User: Which surface does this nanobody cover on its target, a DUF1579 family protein from Burkholderiales?

Target: MMEANAAKFEKPGTEHRALDIFEGKWITHGTIHAVGGEKAAEMHAVDQYEWLPGGFFMVHHVDARMDGVPAQSIEVIGYDAGRGCYVTRSYDDKGSSAEFTARLEGDNWEIDGEPMRFRGAFKDNAATLSGTWEQLGDGGKWTPWIDIELRKVT

Starting nanobody: QVQLVESGGGLVQAGDSLRLSCAASGLIFSLATMGWFRQAPGREREFVASINRNGIPYYGTDSVKGRFAISRDNAKNTMYLQMNSLKPEDTAVYYCAAAPGAIFSAVFYYWGQGTQVTVSS

Structure prediction before any mutation:
């Protein structure tokens, strides 16, 4: 019996393919902003992005050290056509998980959620992604938390 | 500005109970992972327990499991550590800490000044 349903599945669209800009391995350096007069700390990471088979979801692996402390996570990036934005789901190495929305507009990559958000942009013909994670205080103000720069490995 | 203020430390006898409190301000407490660390003289800071925003606790070693209980009261922006069956080995400065992000919760970014717990034999 022939497989009758092959033509019924939707294929990845322009919004899915736009995530190709991420695919590959990136070396990340960052600065964690000082708290209360403490000196700034450094973070380093390897960020790897790969397609889940089918082309609908990008899987992002984070292997970081943040002020010398290991920090690992996985993020799955998909597109939600009904909302008109990307939706990401992240899971860290201490059992926390979070959902974010995200937008890729021109070279700008922005991730929105509470209590943290990212504002960044691609540079150098998409070989560099630089930006800032901000955190939300109880008074409704966003303040810089972590500056990062990802450089794609050739 | 984020502040974490511990209270409830003191001098107790082995076998006693003690409850530590951490009052927090300046962060969205209900979205943070809160934790307790301790440091004895001459030793590295040791993770004791944490509690995520859903109230799920995690304990650092078997030596504290079943004796210590972490909890949080989001209405009061306060985290607690109930310490039962205290031993001289529990003597340390106890620190409240907060990881403010929804992820990166392994990295406690904000720290209190600490409260001394001394357990005499």

Model: It covers a patch of strands bearing the target's I32, M66, M116, W133 and W145, along with polar D92, S96 and Q135 and neighboring loops. CDR3 makes most of the contact. Numbering is sequential along each chain, without an antibody scheme. All structures and binding outcomes here are computer predictions, not measurements.

User: The binder's G101, in CDR3, grazes the target's P115, M116 and W145. Briefly, what does G101→S do to binding?

Model: It is predicted to impair it severely. The candidate has no reliable placement on the target. The loop may need glycine's backbone freedom, or lack room for a side chain here.

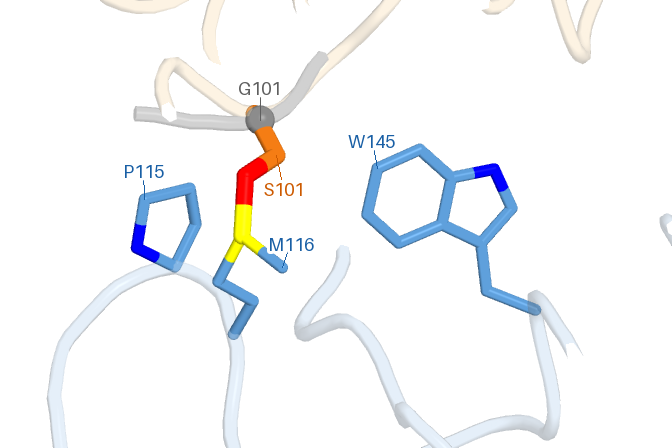
G101→S near the target's P115, M116 and W145, with the old side chain gray, the new one orange and target residues blue. Throughout, dashed lines are the polar contacts of just the one model drawn; only those that persist from model to model count as bonds in the text.

User: Y109, also in CDR3, rests on the target's I32, V35 and W145 and hydrogen-bonds to its H33 backbone. How does predicted affinity respond to Y109→I?

Model: It falls steeply, and no dependable binding position emerges. Isoleucine is shorter and cannot donate a side-chain hydrogen bond, suggesting that hydrophobicity alone is not enough here.

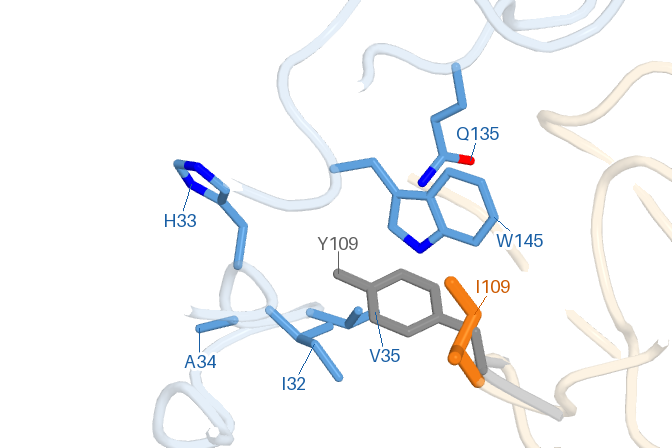
Y109→I laid onto the earlier design's pose, beside the target's I32, H33, V35 and W145.

User: CDR3's F104 nestles against the target's M66, M116, W133 and W145. Would F104→Y disrupt binding?

Model: Yes, badly, in the prediction, which leaves the candidate's placement uncertain. The added hydroxyl probably crowds this greasy pocket or is buried without a partner.

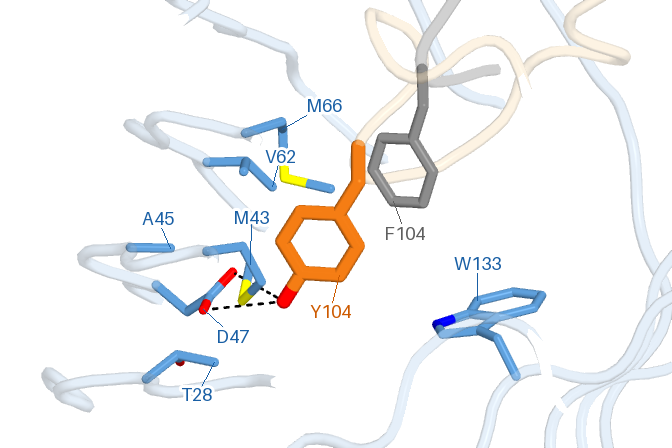
F104→Y with target residues including M43, V62, M66 and W133.

User: Back to the binder's Y109, against the target's I32, H33, V35 and W145. In short, how does Y109→D affect binding?

Model: It is expected to weaken it greatly, again with no trustworthy arrangement. Aspartate likely sets a negative charge beside nonpolar groups, while lacking both tyrosine's reach and its hydrogen-bond donor.

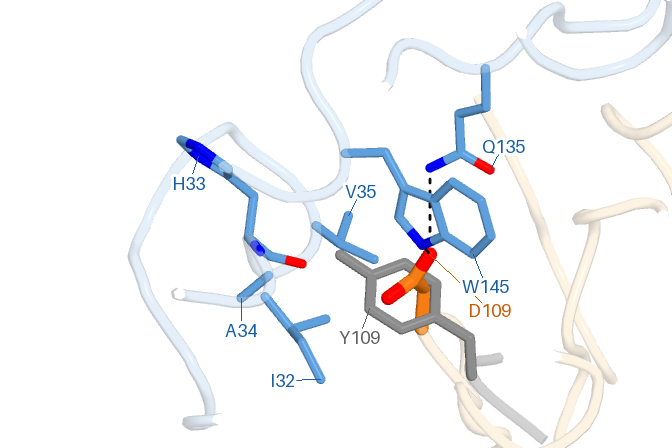
Y109→D beside the target's I32, H33, V35 and W145.

User: What happens to predicted affinity if that same tyrosine, lying on the target's I32, V35 and W145, undergoes Y109→R?

Model: It rises, and this candidate becomes the current lead. Arginine still lies against V35 and W145, and hydrogen-bonds to the target's Q135, T143 and P144 backbone. Elsewhere, the binder's R45 gains a salt bridge to the target's E38, while the binder's S105 loses some hydrogen bonding. A long side chain that packs along its stem and donates hydrogen bonds at its tip seems to suit this site.

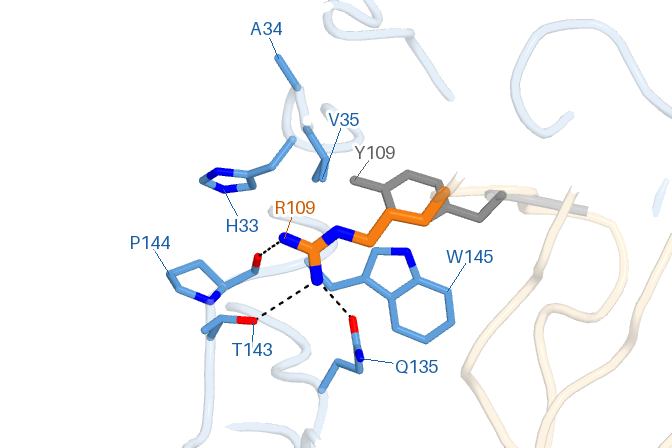
Y109→R among the target's V35, Q135, T143, P144 and W145.

User: CDR3's A102 lightly brushes the target's S96 to A98, F100 and E114 to M116. Would A102→G disrupt binding?

Model: Yes, modelled binding is far weaker than the current lead's. Glycine keeps only faint contact with S96, A98 and M116, and the binder's F104 loses the target's I146. The methyl group may fill a small hollow or steady the loop.

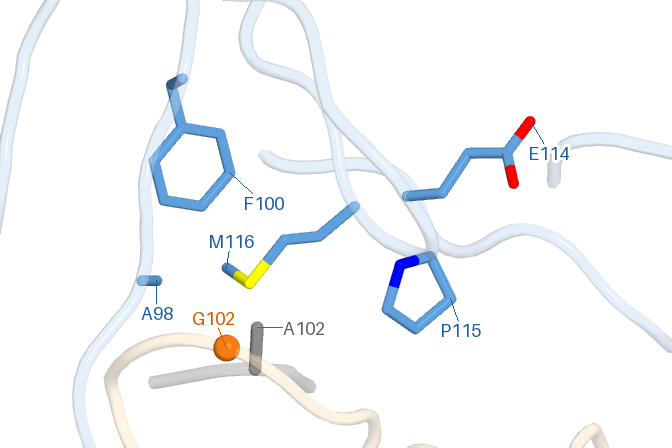
A102→G near the target's A98, F100, E114, P115 and M116.

User: In CDR2, R53 only skims the target's E114 and P115. Briefly, what does R53→E mean for binding?

Model: It is predicted to improve it, so the current lead now carries Y109→R + R53→E. Glutamate sits against the target's S96 and hydrogen-bonds to it and to the S97 backbone. The binder's N54 and I56 also engage the target's G95. The gain could come from shedding a bulky, positive side chain, letting CDR2 settle, rather than from glutamate's own bonds.

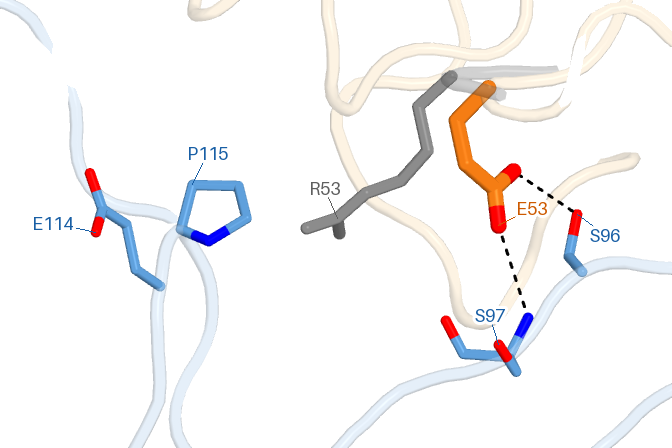
R53→E with the target's S96, S97, E114 and P115.

User: G26, in CDR1, now makes just glancing contact with the target's D138. Describe the effect of G26→S on predicted affinity.

Model: It drops sharply. Serine makes no lasting contact with the target, and losing so faint a touch hardly explains the result. Glycine may permit a backbone shape that CDR1 needs.

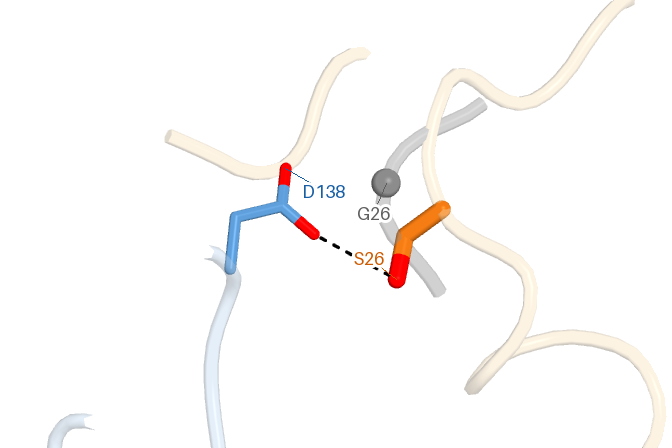
G26→S near the target's D138.

User: The binder's E53 leans on the target's S96 and hydrogen-bonds to it and the S97 backbone. Would E53→A disrupt binding?

Model: No, predicted binding looks undisturbed, and the current lead keeps E53. Alanine has no persistent target contact, so glutamate's bonds appear dispensable. That suggests the earlier gain comes mainly from removing arginine.

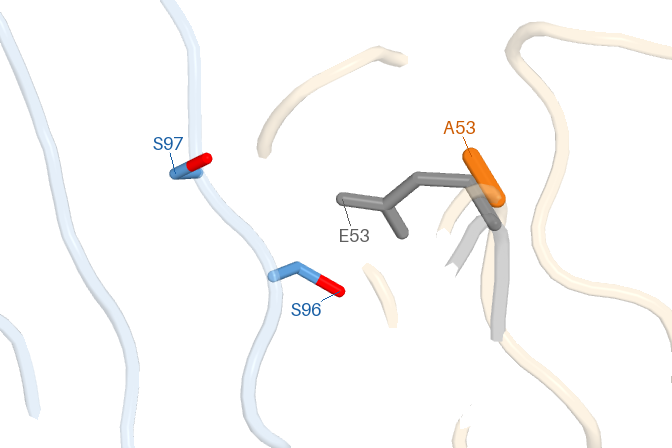
E53→A beside the target's S96 and S97.

User: CDR3's A106 grazes the target's V69 and K94. In brief, how does A106→P affect binding?

Model: It impairs computed binding heavily. Proline just brushes V69. The binder's I103 shifts from the target's F100 toward S90, D92 and S97, and the binder's P100 loses the target's Q135 and W145. Proline's rigid backbone probably reshapes the loop.

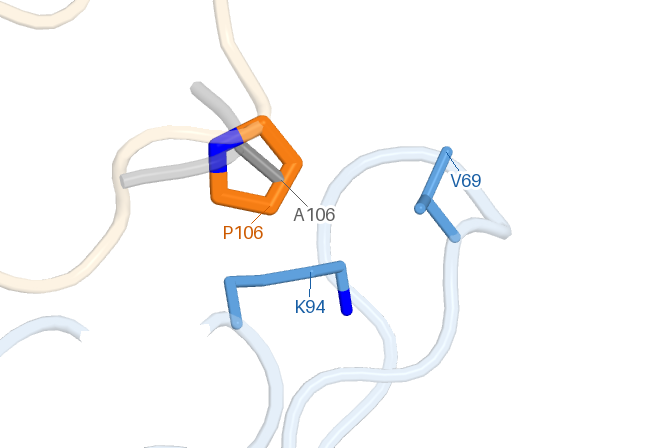
A106→P near the target's V69 and K94.

User: Y110, at the end of CDR3, lies against the target's Q135 and hydrogen-bonds to it. Where does predicted affinity go with Y110→Q?

Model: It falls. Glutamine makes only slight contact with the target's V35, and the binder's R109 also loses its bond to Q135, turning toward the target's I32 and H33. The ring likely provides a broad packing face and helps position its neighbor.

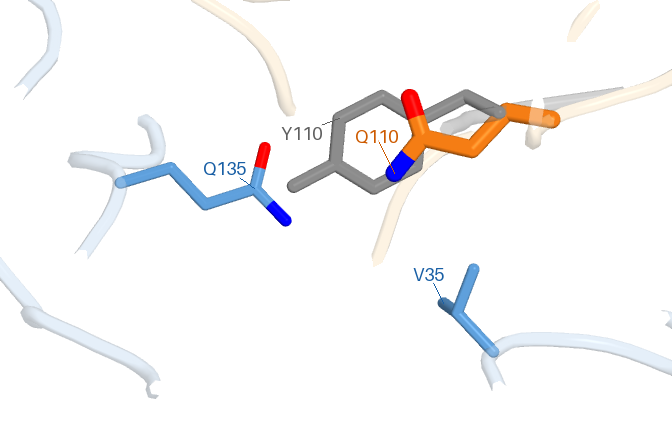
Y110→Q with the target's V35 and Q135.

User: CDR2's I56 rests on the target's G95. Would I56→L disrupt binding?

Model: No, binding is expected to stay about the same, and the current lead keeps I56. Leucine rests on G95 too, so this contact seems indifferent to where the side chain branches.

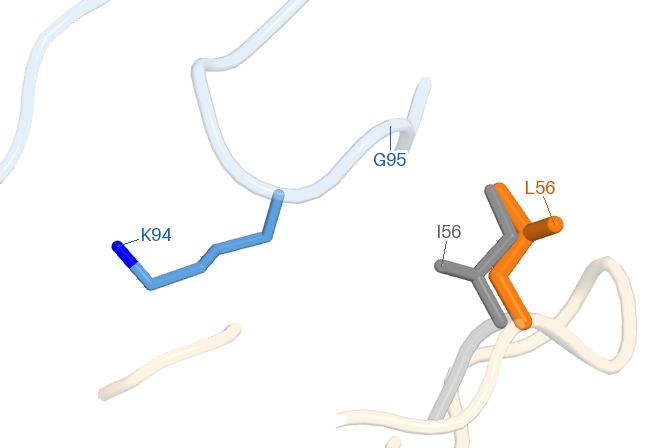
I56→L beside the target's K94 and G95.

User: The binder's R109 lies on the target's V35 and W145, bonding to Q135, T143 and the P144 backbone. Briefly, what does R109→Q do to binding?

Model: It has little predicted effect, so R109 stays. Glutamine packs against the target's H33 and W145 and hydrogen-bonds to the H33 and P144 backbones, while its own backbone pairs with V35. The binder's R45 also swaps salt-bridge partners, from the target's E38 to D67. Positive charge thus seems optional. Arginine and glutamine share reach and hydrogen-bond donors, which isoleucine and aspartate lack.

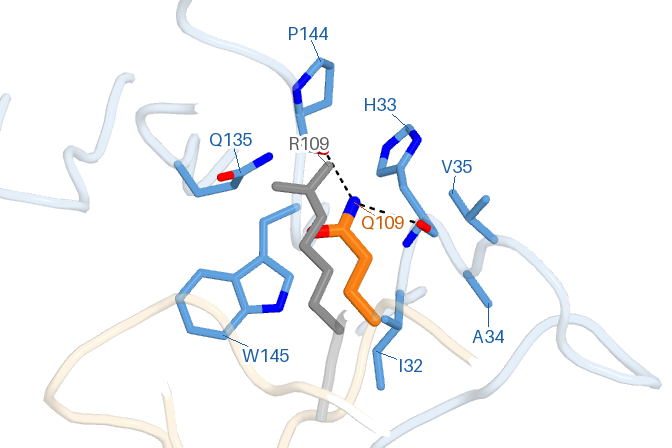
R109→Q among the target's H33, V35, Q135, P144 and W145.

User: In the current lead, F104 sits against the target's M66, W133, W145 and I146. Describe how predicted affinity responds to F104→R.

Model: It falls a long way. Arginine forms a salt bridge with the target's E75, but keeps only W133 from the old packing, and the binder's P100 loses the target's W145. As with tyrosine, a longer side chain with a polar tip appears to fit this pocket poorly, even with a charged partner available.

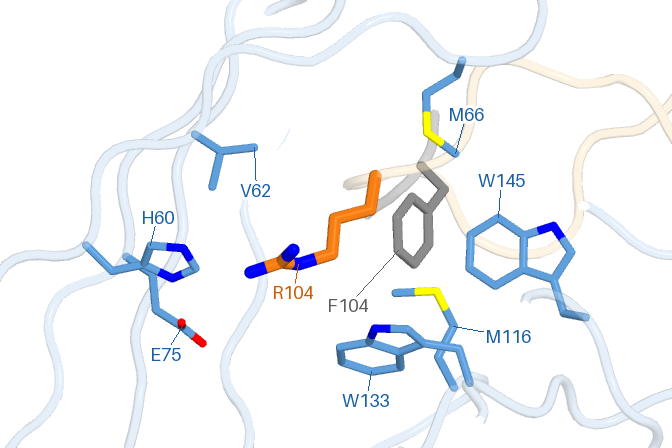
F104→R with target residues including M66, E75, W133 and W145.

User: CDR1's L31 leans on the target's P115. Would L31→Y disrupt binding?

Model: No, modelled binding is about level, and the current lead keeps L31. Tyrosine covers the target's E114 as well as P115. This spot probably has room for a ring but little to gain from one.

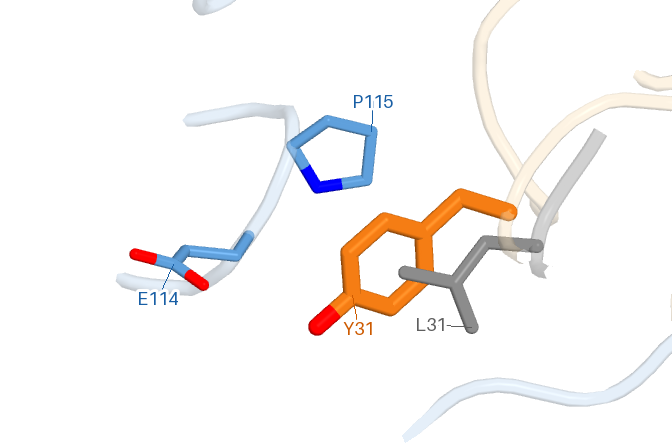
L31→Y beside the target's E114 and P115.

User: Which design comes out best overall?

Model: The one carrying Y109→R + R53→E. It is predicted to bind better than the starting nanobody, with moderate confidence in its interface.

Final sequence: QVQLVESGGGLVQAGDSLRLSCAASGLIFSLATMGWFRQAPGREREFVASINENGIPYYGTDSVKGRFAISRDNAKNTMYLQMNSLKPEDTAVYYCAAAPGAIFSAVFRYWGQGTQVTVSS

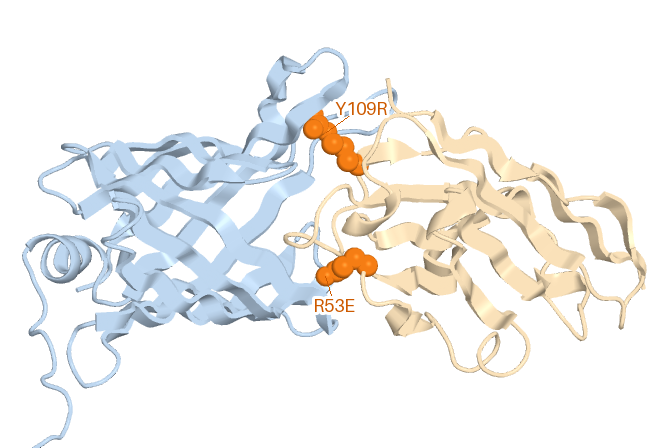
The final complex, with the target pale blue, the binder pale orange and the changed side chains at binder positions 53 and 109 as orange spheres.

User: What does this target want from a binder?

Model: The predictions favor a hydrophobic CDR3 core with hydrogen bonds around it. The binder's F104 suits the pocket formed by the target's M66, W133, W145 and I146. The binder's P100, I103 and V107 add packing and S105 bonds to the target's D92, though none of these is varied here.

Binder position 109 does best with a long hydrogen-bond donor, arginine or glutamine, lying along the target's W145. Position 110 prefers tyrosine to glutamine against the target's Q135. At binder position 53, glutamate and alanine both serve, while 31 accepts leucine or tyrosine and 56 accepts isoleucine or leucine.

The predictions disfavor polar tips at binder position 104, isoleucine or aspartate at 109, and arginine at 53. They also favor keeping the binder's G26, G101, A102 and A106, small residues that make little contact but probably set the shape of the loops.